# Reshaping a nanobody against a PIN domain nuclease

The target, a PIN domain nuclease from unclassified Syntrophobacterales: MIAVDTNILVRYAVKDDRRQTLLATNFLASHQCYVLKTVLLELIWVLSSPLGYQLGRAMVVGRVRHILGLPTVAMEEALQAAQALDWYLGLVQSCRLNQILTNDSGY

The starting nanobody: EVQLVESGGGLVQAGGSLRLFCAASGFTVSDYNMAWLRQAPGKRREWVALILISGNLFYADSVKDRFTISRDNAKNTVSLQMNSLKPEDTAIYFCARSDPYGNILWGQGTQVTVSS

Predicted starting complex, target first:
């Protein structure tokens, strides 16, 4: 099982370059991948941030859920992550996701 | 006081290079996701390069392979090396910090002008 890099997940989620999308898809299909909570947080931030791709919440959650539903992908503390995505989708502002994922003890 | 101050902008000929610096005070740059963005006249501000707490780097397609973001923890700065500059890179360049709650701290910007 391989802890997957955020860059691979971003390429798979954004799909803006056909070759990079194909490479990321093949990687996720051919390896048993493990998504750490820190990687999930980075992925969501890069996709959603006004400083990054600026995708709307519904699109971010849809892309992330699709990745986490892949048969080759396992998620660190999957139930907590699923709950965090539900809360993120319902928020008026996106500023609290880090608190939810990190159990708020450090943030 | 928490602030970002950009420097290194100026006038440069097409094909030339320029290095921008972003000096941070009141916080440590390696503790935050940091970004360079730019705003050309009459256009929306667009992201250029990201450096995450982890050190992961991301670039907009328009600058990929020409620009390099880096940070210097000893000097508490974030830099943008810009090579092979084009007239369409002409813009005000902003440094930005994002905290875990989504709050953004902006610098005041530095002008980059690329002449043909």
């Amino acid at each position: 099982m391989i802890a997957v890099d955020t860059n691979i997940l971003v390429r798979y989620a954004v799909k803006d370059d056909r070759r990079q999308t194909l490479l990321a898809t093949n990687f996720l299909a051919s390896h048993q991948c493990y998504v750490l909570k820190t990687v999930l947080l980075e992925l969501i931030w890069v996709l959603s941030s006004p400083l990054g791709y600026q995708l709307g919440r519904a699109m971010v959650v849809g892309r992330v859920r699709h990745i986490l539903g892949l048969p080759t992908v396992a998620m660190e503390e999957a139930l907590q992550a699923a709950q965090a995505l539900d809360w993120y989708l319902g928020l008026v502002q996106s500023c609290r996701l880090n608190q939810i994922l990190t159990n708020d003890s450090g943030y | 006081e928490v602030q970002l101050v950009e420097s290194g902008g100026g006038l440069v000929q097409a094909g030339g290079s320029l290095r921008l610096f972003c000096a941070a005070s009141g916080f440590t740059v390696s503790d935050y996701n940091m970004a360079w963005l730019r705003q050309a006249p009459g256009k929306r501000r667009e992201w250029v390069a990201l450096i995450l707490i982890s050190g992961n780097l991301f670039y907009a397609d328009s600058v990929k392979d020409r620009f390099t973001i880096s940070r210097d923890n000893a000097k508490n700065t974030v830099s943008l090396q810009m090579n092979s500059l084009k007239p369409e890179d002409t813009a005000i360049y902003f440094c930005a910090r994002s905290d875990p709650y989504g709050n953004i701290l902006w610098g005041q910007g530095t002008q980059v002008t690329v002449s043909s």

Numbering runs sequentially along each chain, without an antibody scheme. All structures and binding effects here are computed, not measured.

The site combines helical target residues, including T6, N7, V10, E42, W45 and V46, with a loop from S49 to Y53. The binder's CDR2 lies along the helices, while its framework, CDR1 and CDR3 surround target L51. Each mutant is compared with the reference, the best design so far.

## Y to I at position 59

Per the model, this CDR2 change probably enhances recognition of the target. The tyrosine had no steady contact, and isoleucine only grazes target R11. Nearby, binder D61 gains a salt bridge to R11, while binder L50 loses contact with target L51, so the benefit may be indirect. This mutant becomes the reference.

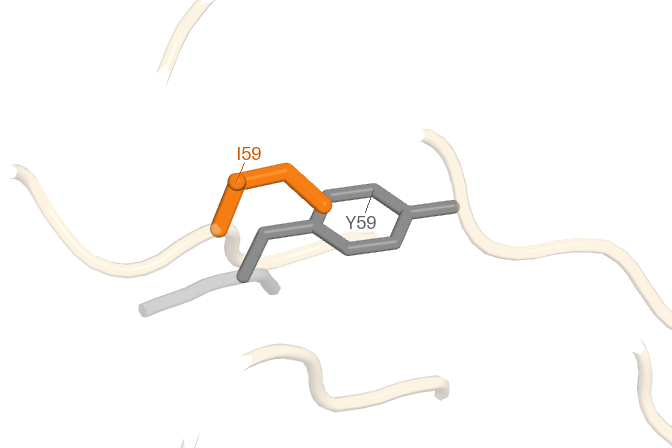
Position 59, Y to I, with no target residue close enough to draw; close-ups show old side chains gray, new ones orange and target residues blue. Only one of the repeated predictions is pictured each time, with dashes for its possible hydrogen bonds; a bond that most other predictions lack is treated as absent in the text.

## F to W at position 58, P to L at position 100

If these changes are applied, predicted binding falls sharply. No reliable pose emerges. Binder F58 rested against target T6, N7, V10 and V46, where tryptophan may be too bulky, though replacing the CDR3 proline, which had no steady contact, could also matter.

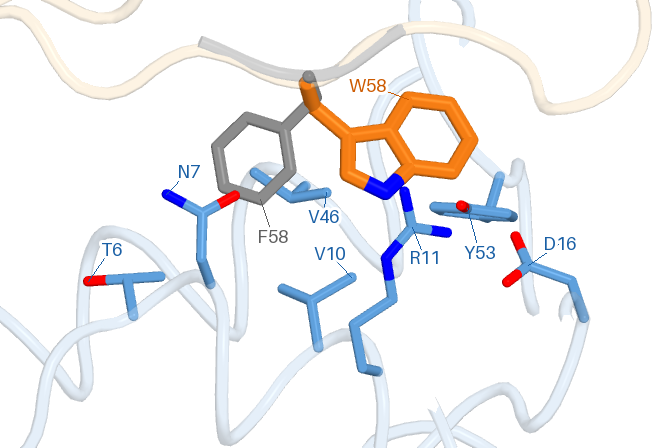
Position 58, F to W, overlaid on the reference pose near target T6, N7, V10 and V46.

## L to F at position 50, I to V at position 104

In a word, the prediction is worse, and by a lot. In CDR2, phenylalanine adds target V46 and G52 to leucine's W45 contact. In CDR3, the shorter valine keeps target L51 but loses P50. Crowding by the ring or the lost packing could be responsible.

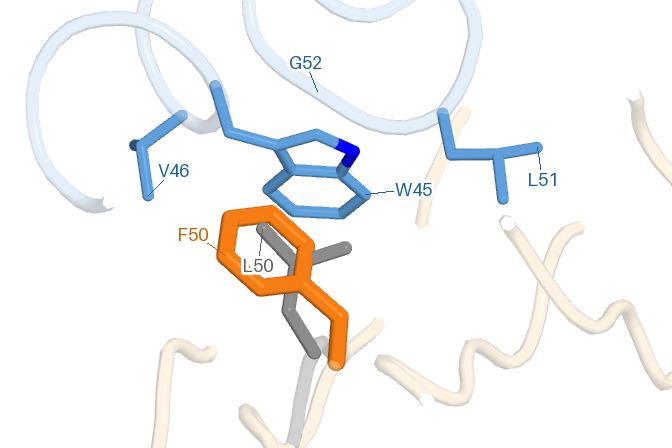
Position 50, L to F, beside target W45, V46, L51 and G52.

## L to T at position 52

This mutant's modelled grip loosens drastically. Binder L52 covered target E42, W45 and V46; with threonine, the binder cannot be placed confidently. A small polar side chain probably covers this largely hydrophobic patch poorly.

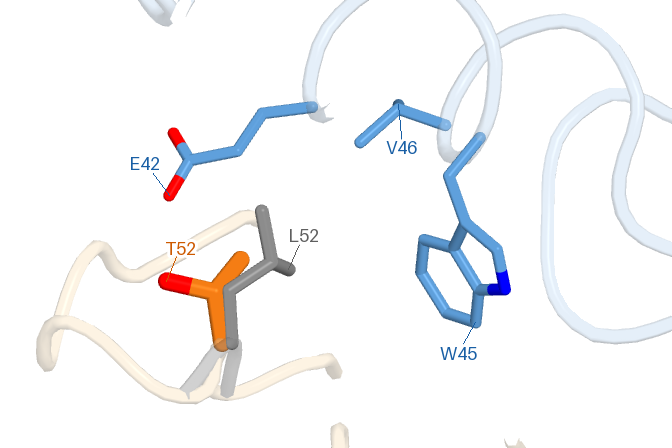
Position 52, L to T, overlaid on the reference pose near target E42, W45 and V46.

## S to T at position 98, P to L at position 100, Y to N at position 101

Per the model, this CDR3 trio probably impairs recognition severely. The pose becomes uncertain. Only the serine had steady contacts, packing against and hydrogen-bonding to target W45. Threonine's methyl might disturb that, or losing proline might relax the loop.

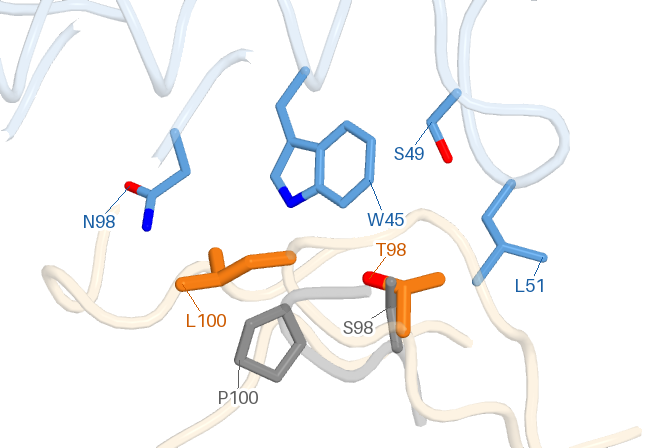
Positions 98, S to T, and 100, P to L, near target W45, S49 and L51.

## N to K at position 56, R to K at position 97

With these changes, predicted binding stays about flat. Binder N56 hydrogen-bonded to target E42; lysine forms salt bridges with D5 and E42 and a hydrogen bond to T6. The cost of desolvating those charges may cancel the gain. Either residue at binder position 97 just brushes target L51. The reference stands.

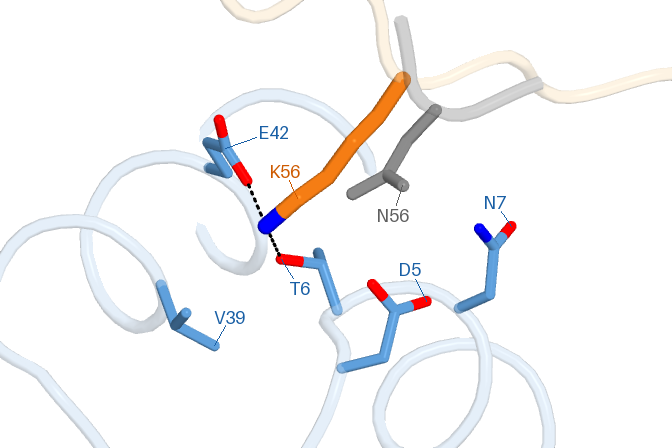
Position 56, N to K, beside target D5, T6 and E42.

## F to H at position 58

The short verdict from the model is much worse. Histidine keeps target T6, N7 and V46 and adds a hydrogen bond to N7, but loses V10. Binder L50 picks up target V46. Hydrophobic coverage seems worth more here than a new polar bond.

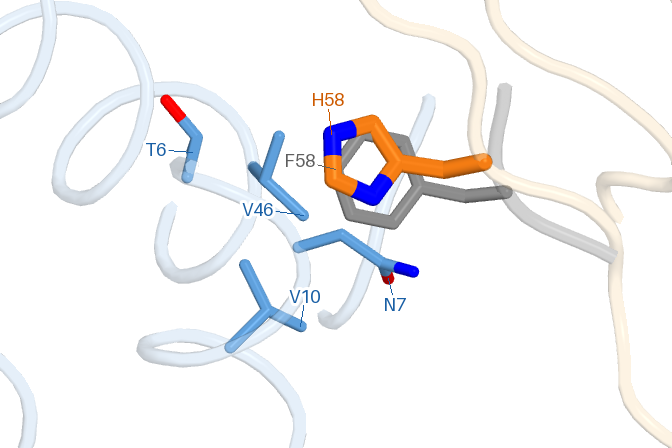
Position 58, F to H, beside target T6, N7, V10 and V46.

## L to E at position 52

The predicted grip slackens greatly. No convincing pose remains. Glutamate would put a charge where leucine covered target W45 and V46, next to the like-charged E42, which plausibly explains the loss.

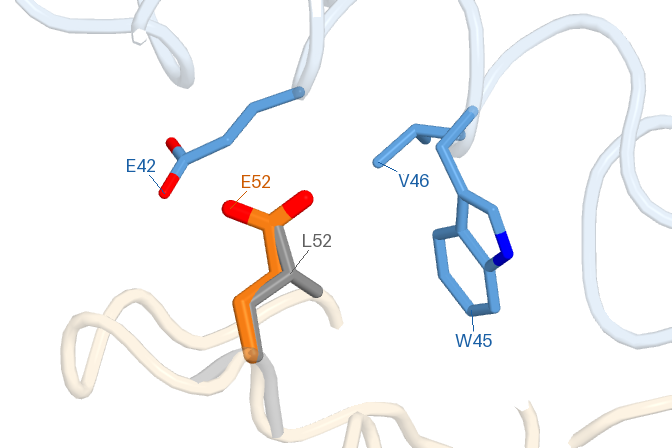
Position 52, L to E, overlaid on the reference pose near target E42, W45 and V46.

## L to Y at position 52, S to A at position 54, Y to L at position 101

Per the model, these changes probably damage recognition badly. The complex is again uncertain. Tyrosine may overfill leucine's place against target W45 and V46, and alanine cannot make serine's hydrogen bond to target E42. Binder Y101 had no steady contact. The effects cannot be separated.

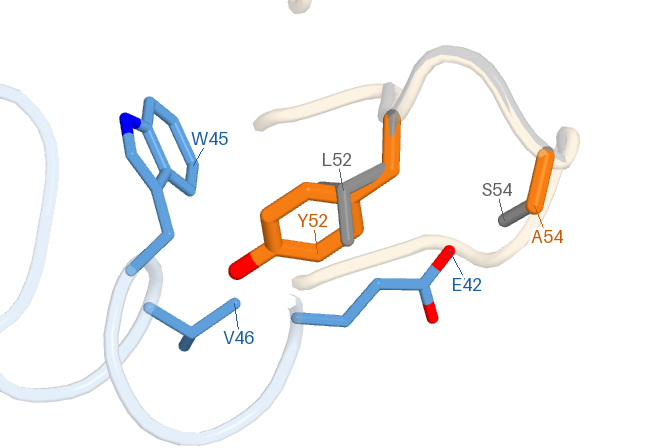
Positions 52, L to Y, and 54, S to A, overlaid on the reference pose near target E42, W45 and V46.

## N to Y at position 33, F to Y at position 58, Y to F at position 101

Apply all three and computed binding drops steeply. In CDR1, Y33 adds target E42 to its W45 contact, and binder F101 reaches target R96, N98 and Q99. Binder Y58 hydrogen-bonds to the target's N7 backbone but loses T6 and V46, and binder D61 loses its salt bridge. These losses may outweigh the additions.

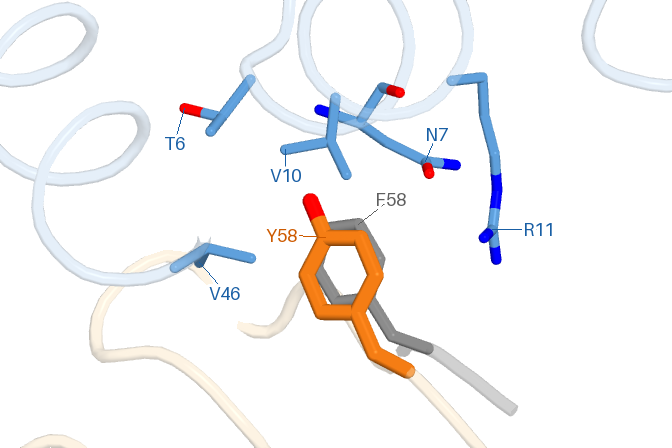
Position 58, F to Y, beside target T6, N7, V10 and V46.

## I to T at position 53, S to E at position 98, Y to D at position 101

Summed up in a word, the prediction is better. Binder E98 preserves serine's packing and hydrogen bond with target W45, and its longer reach adds a hydrogen bond to target S49. That is the visible gain, but no mutant isolates it. Binder positions 53 and 101 lack steady contacts before and after. All three changes enter the reference.

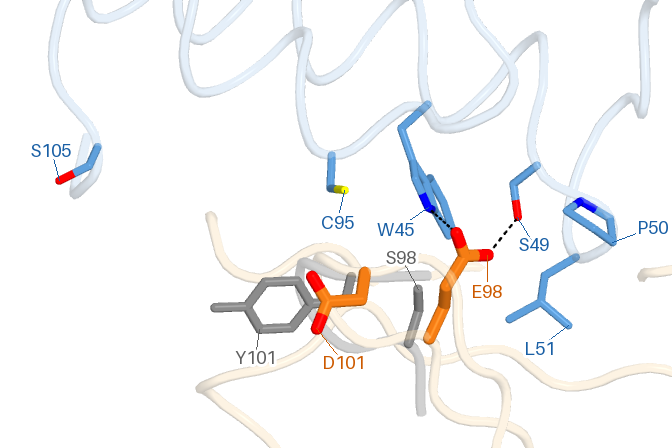
Positions 98, S to E, and 101, Y to D, near target W45, S49, P50 and L51.

## N to P at position 56, A to P at position 96

This mutant's computed grip weakens. Binder P56 cannot donate asparagine's hydrogen bond to target E42 and only skims that region. Binder P96 contacts target L51 as alanine did. The missing bond or either proline's backbone constraint could be the cause.

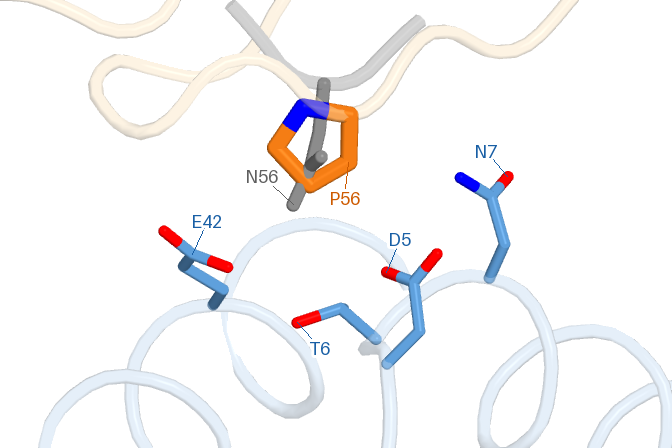
Position 56, N to P, beside target D5, T6, N7 and E42.

## N to I at position 33, F to E at position 58

Per the model, this pair probably impairs recognition heavily. No dependable pose results. Glutamate replaces the ring covering target V10 and V46 with a charge, a likely culprit, though isoleucine may also fit poorly where asparagine met target W45.

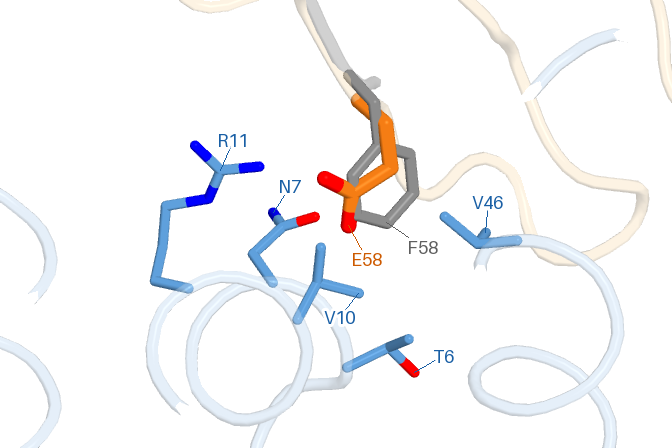
Position 58, F to E, near target T6, N7, V10 and V46.

## T to P at position 53

With proline here, expected binding goes far down. Unlike threonine, it touches target W45, and binder N56 and K64 gain polar contacts with target D5 and D17, respectively. But binder L50 and L52 both lose W45, and F58 loses target T6, suggesting that CDR2 shifts at the expense of its main packing.

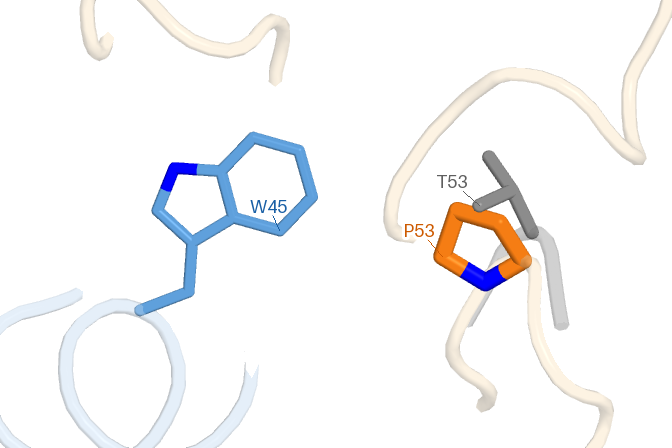
Position 53, T to P, beside target W45.

## L to P at position 52, L to I at position 57

The one-word prediction is better. Binder P52 keeps target E42 and W45 but gives up V46. Where L57 grazed target N7, I57 makes a backbone hydrogen bond to it, and binder N56 gains one to target D5. Proline may brace CDR2 while staying nonpolar, though neither change is tested alone. Both join the reference.

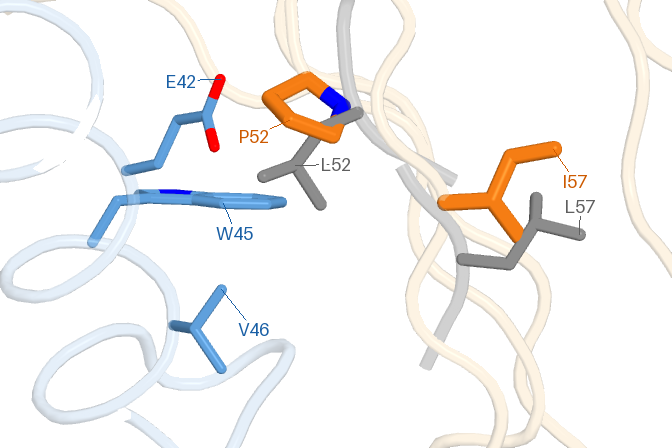
Positions 52, L to P, and 57, L to I, with target E42, W45 and V46.

## L to E at position 50, P to L at position 52, G to T at position 102

The modelled grip loosens severely. The binder has no trustworthy pose. Leucine at 52 was tolerated earlier, and binder G102 had no steady contact, so I suspect the charge replacing L50 against target W45 and V46, without being able to isolate it.

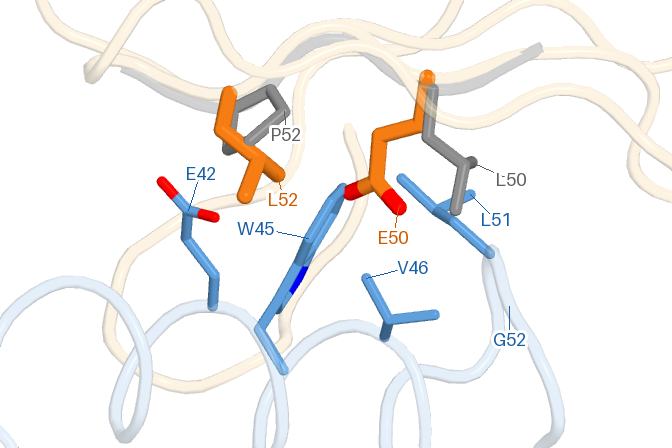
Positions 50, L to E, and 52, P to L, overlaid on the reference pose near target E42, W45 and V46.

## L to T at position 50, S to G at position 54

Per the model, recognition probably suffers greatly. Binder T50 keeps target W45 and hydrogen-bonds to the L51 backbone but loses V46. Glycine forfeits serine's bond to target E42, and binder I57 loses its bond to target N7. New contacts from binder W47 and E98 to target L51 apparently cannot compensate.

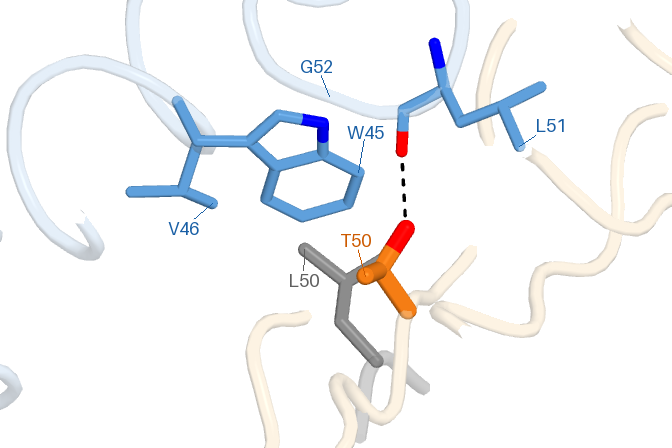
Position 50, L to T, beside target W45, V46, L51 and G52.

## R to K at position 97, I to L at position 104

If both are applied, predicted binding holds roughly level. Binder L104 covers target P50 and L51 just as isoleucine did, and K97 adds only a glancing touch on L51. Both changes conserve the chemistry, and neither is carried forward.

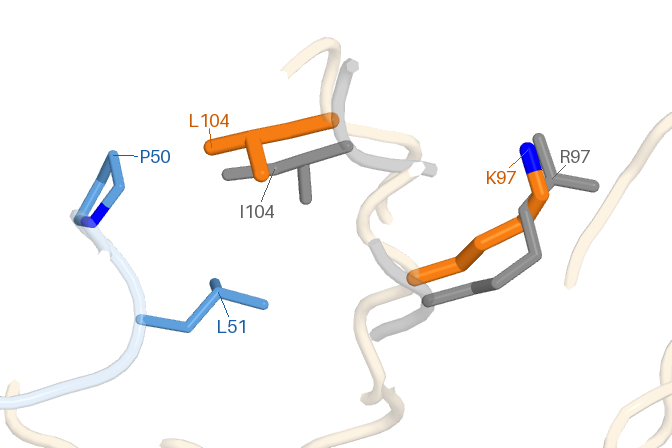
Positions 97, R to K, and 104, I to L, beside target P50 and L51.

## L to I at position 50

Put briefly, the prediction is far worse. Isoleucine touches the same target residues as leucine, W45 and V46, so the contacts do not explain this. Branching closer to the backbone may fit poorly.

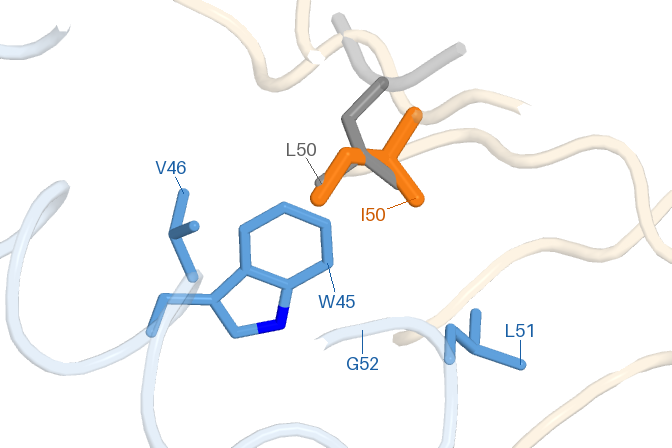
Position 50, L to I, beside target W45, V46, L51 and G52.

## What this target wants from a binder

The best design carries P52, T53, I57, I59, E98 and D101: EVQLVESGGGLVQAGGSLRLFCAASGFTVSDYNMAWLRQAPGKRREWVALIPTSGNIFIADSVKDRFTISRDNAKNTVSLQMNSLKPEDTAIYFCAREDPDGNILWGQGTQVTVSS

Its pose is confident, and its predicted binding is far better than the start's. In this complex, binder D101 also forms a salt bridge with target R96.

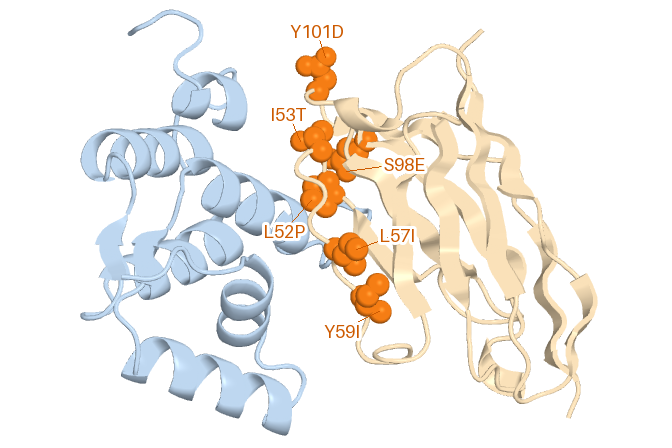
The final complex, target pale blue and binder pale orange, with changed side chains as orange spheres.

The predictions favor a closely fitted nonpolar CDR2: leucine at 50 against target W45 and V46, proline or leucine at 52 against W45, and phenylalanine at 58 over T6, N7, V10 and V46. Binder A35, L37, W47, A96 and W106 enclose target L51, helped by isoleucine or leucine at 104.

Around that core, they favor hydrogen-bond donors at binder positions 54 and 56 facing target E42, glutamate at 98 reaching target W45 and S49, and isoleucine at 59, which accompanies the salt bridge from binder D61 to target R11. Several of these preferences rest on combined changes.

They argue against polar or charged side chains, or extra bulk, at binder positions 50, 52 and 58, against even isoleucine at 50, and against proline at 53. Added contacts seem to be worth little when they disturb the existing packing.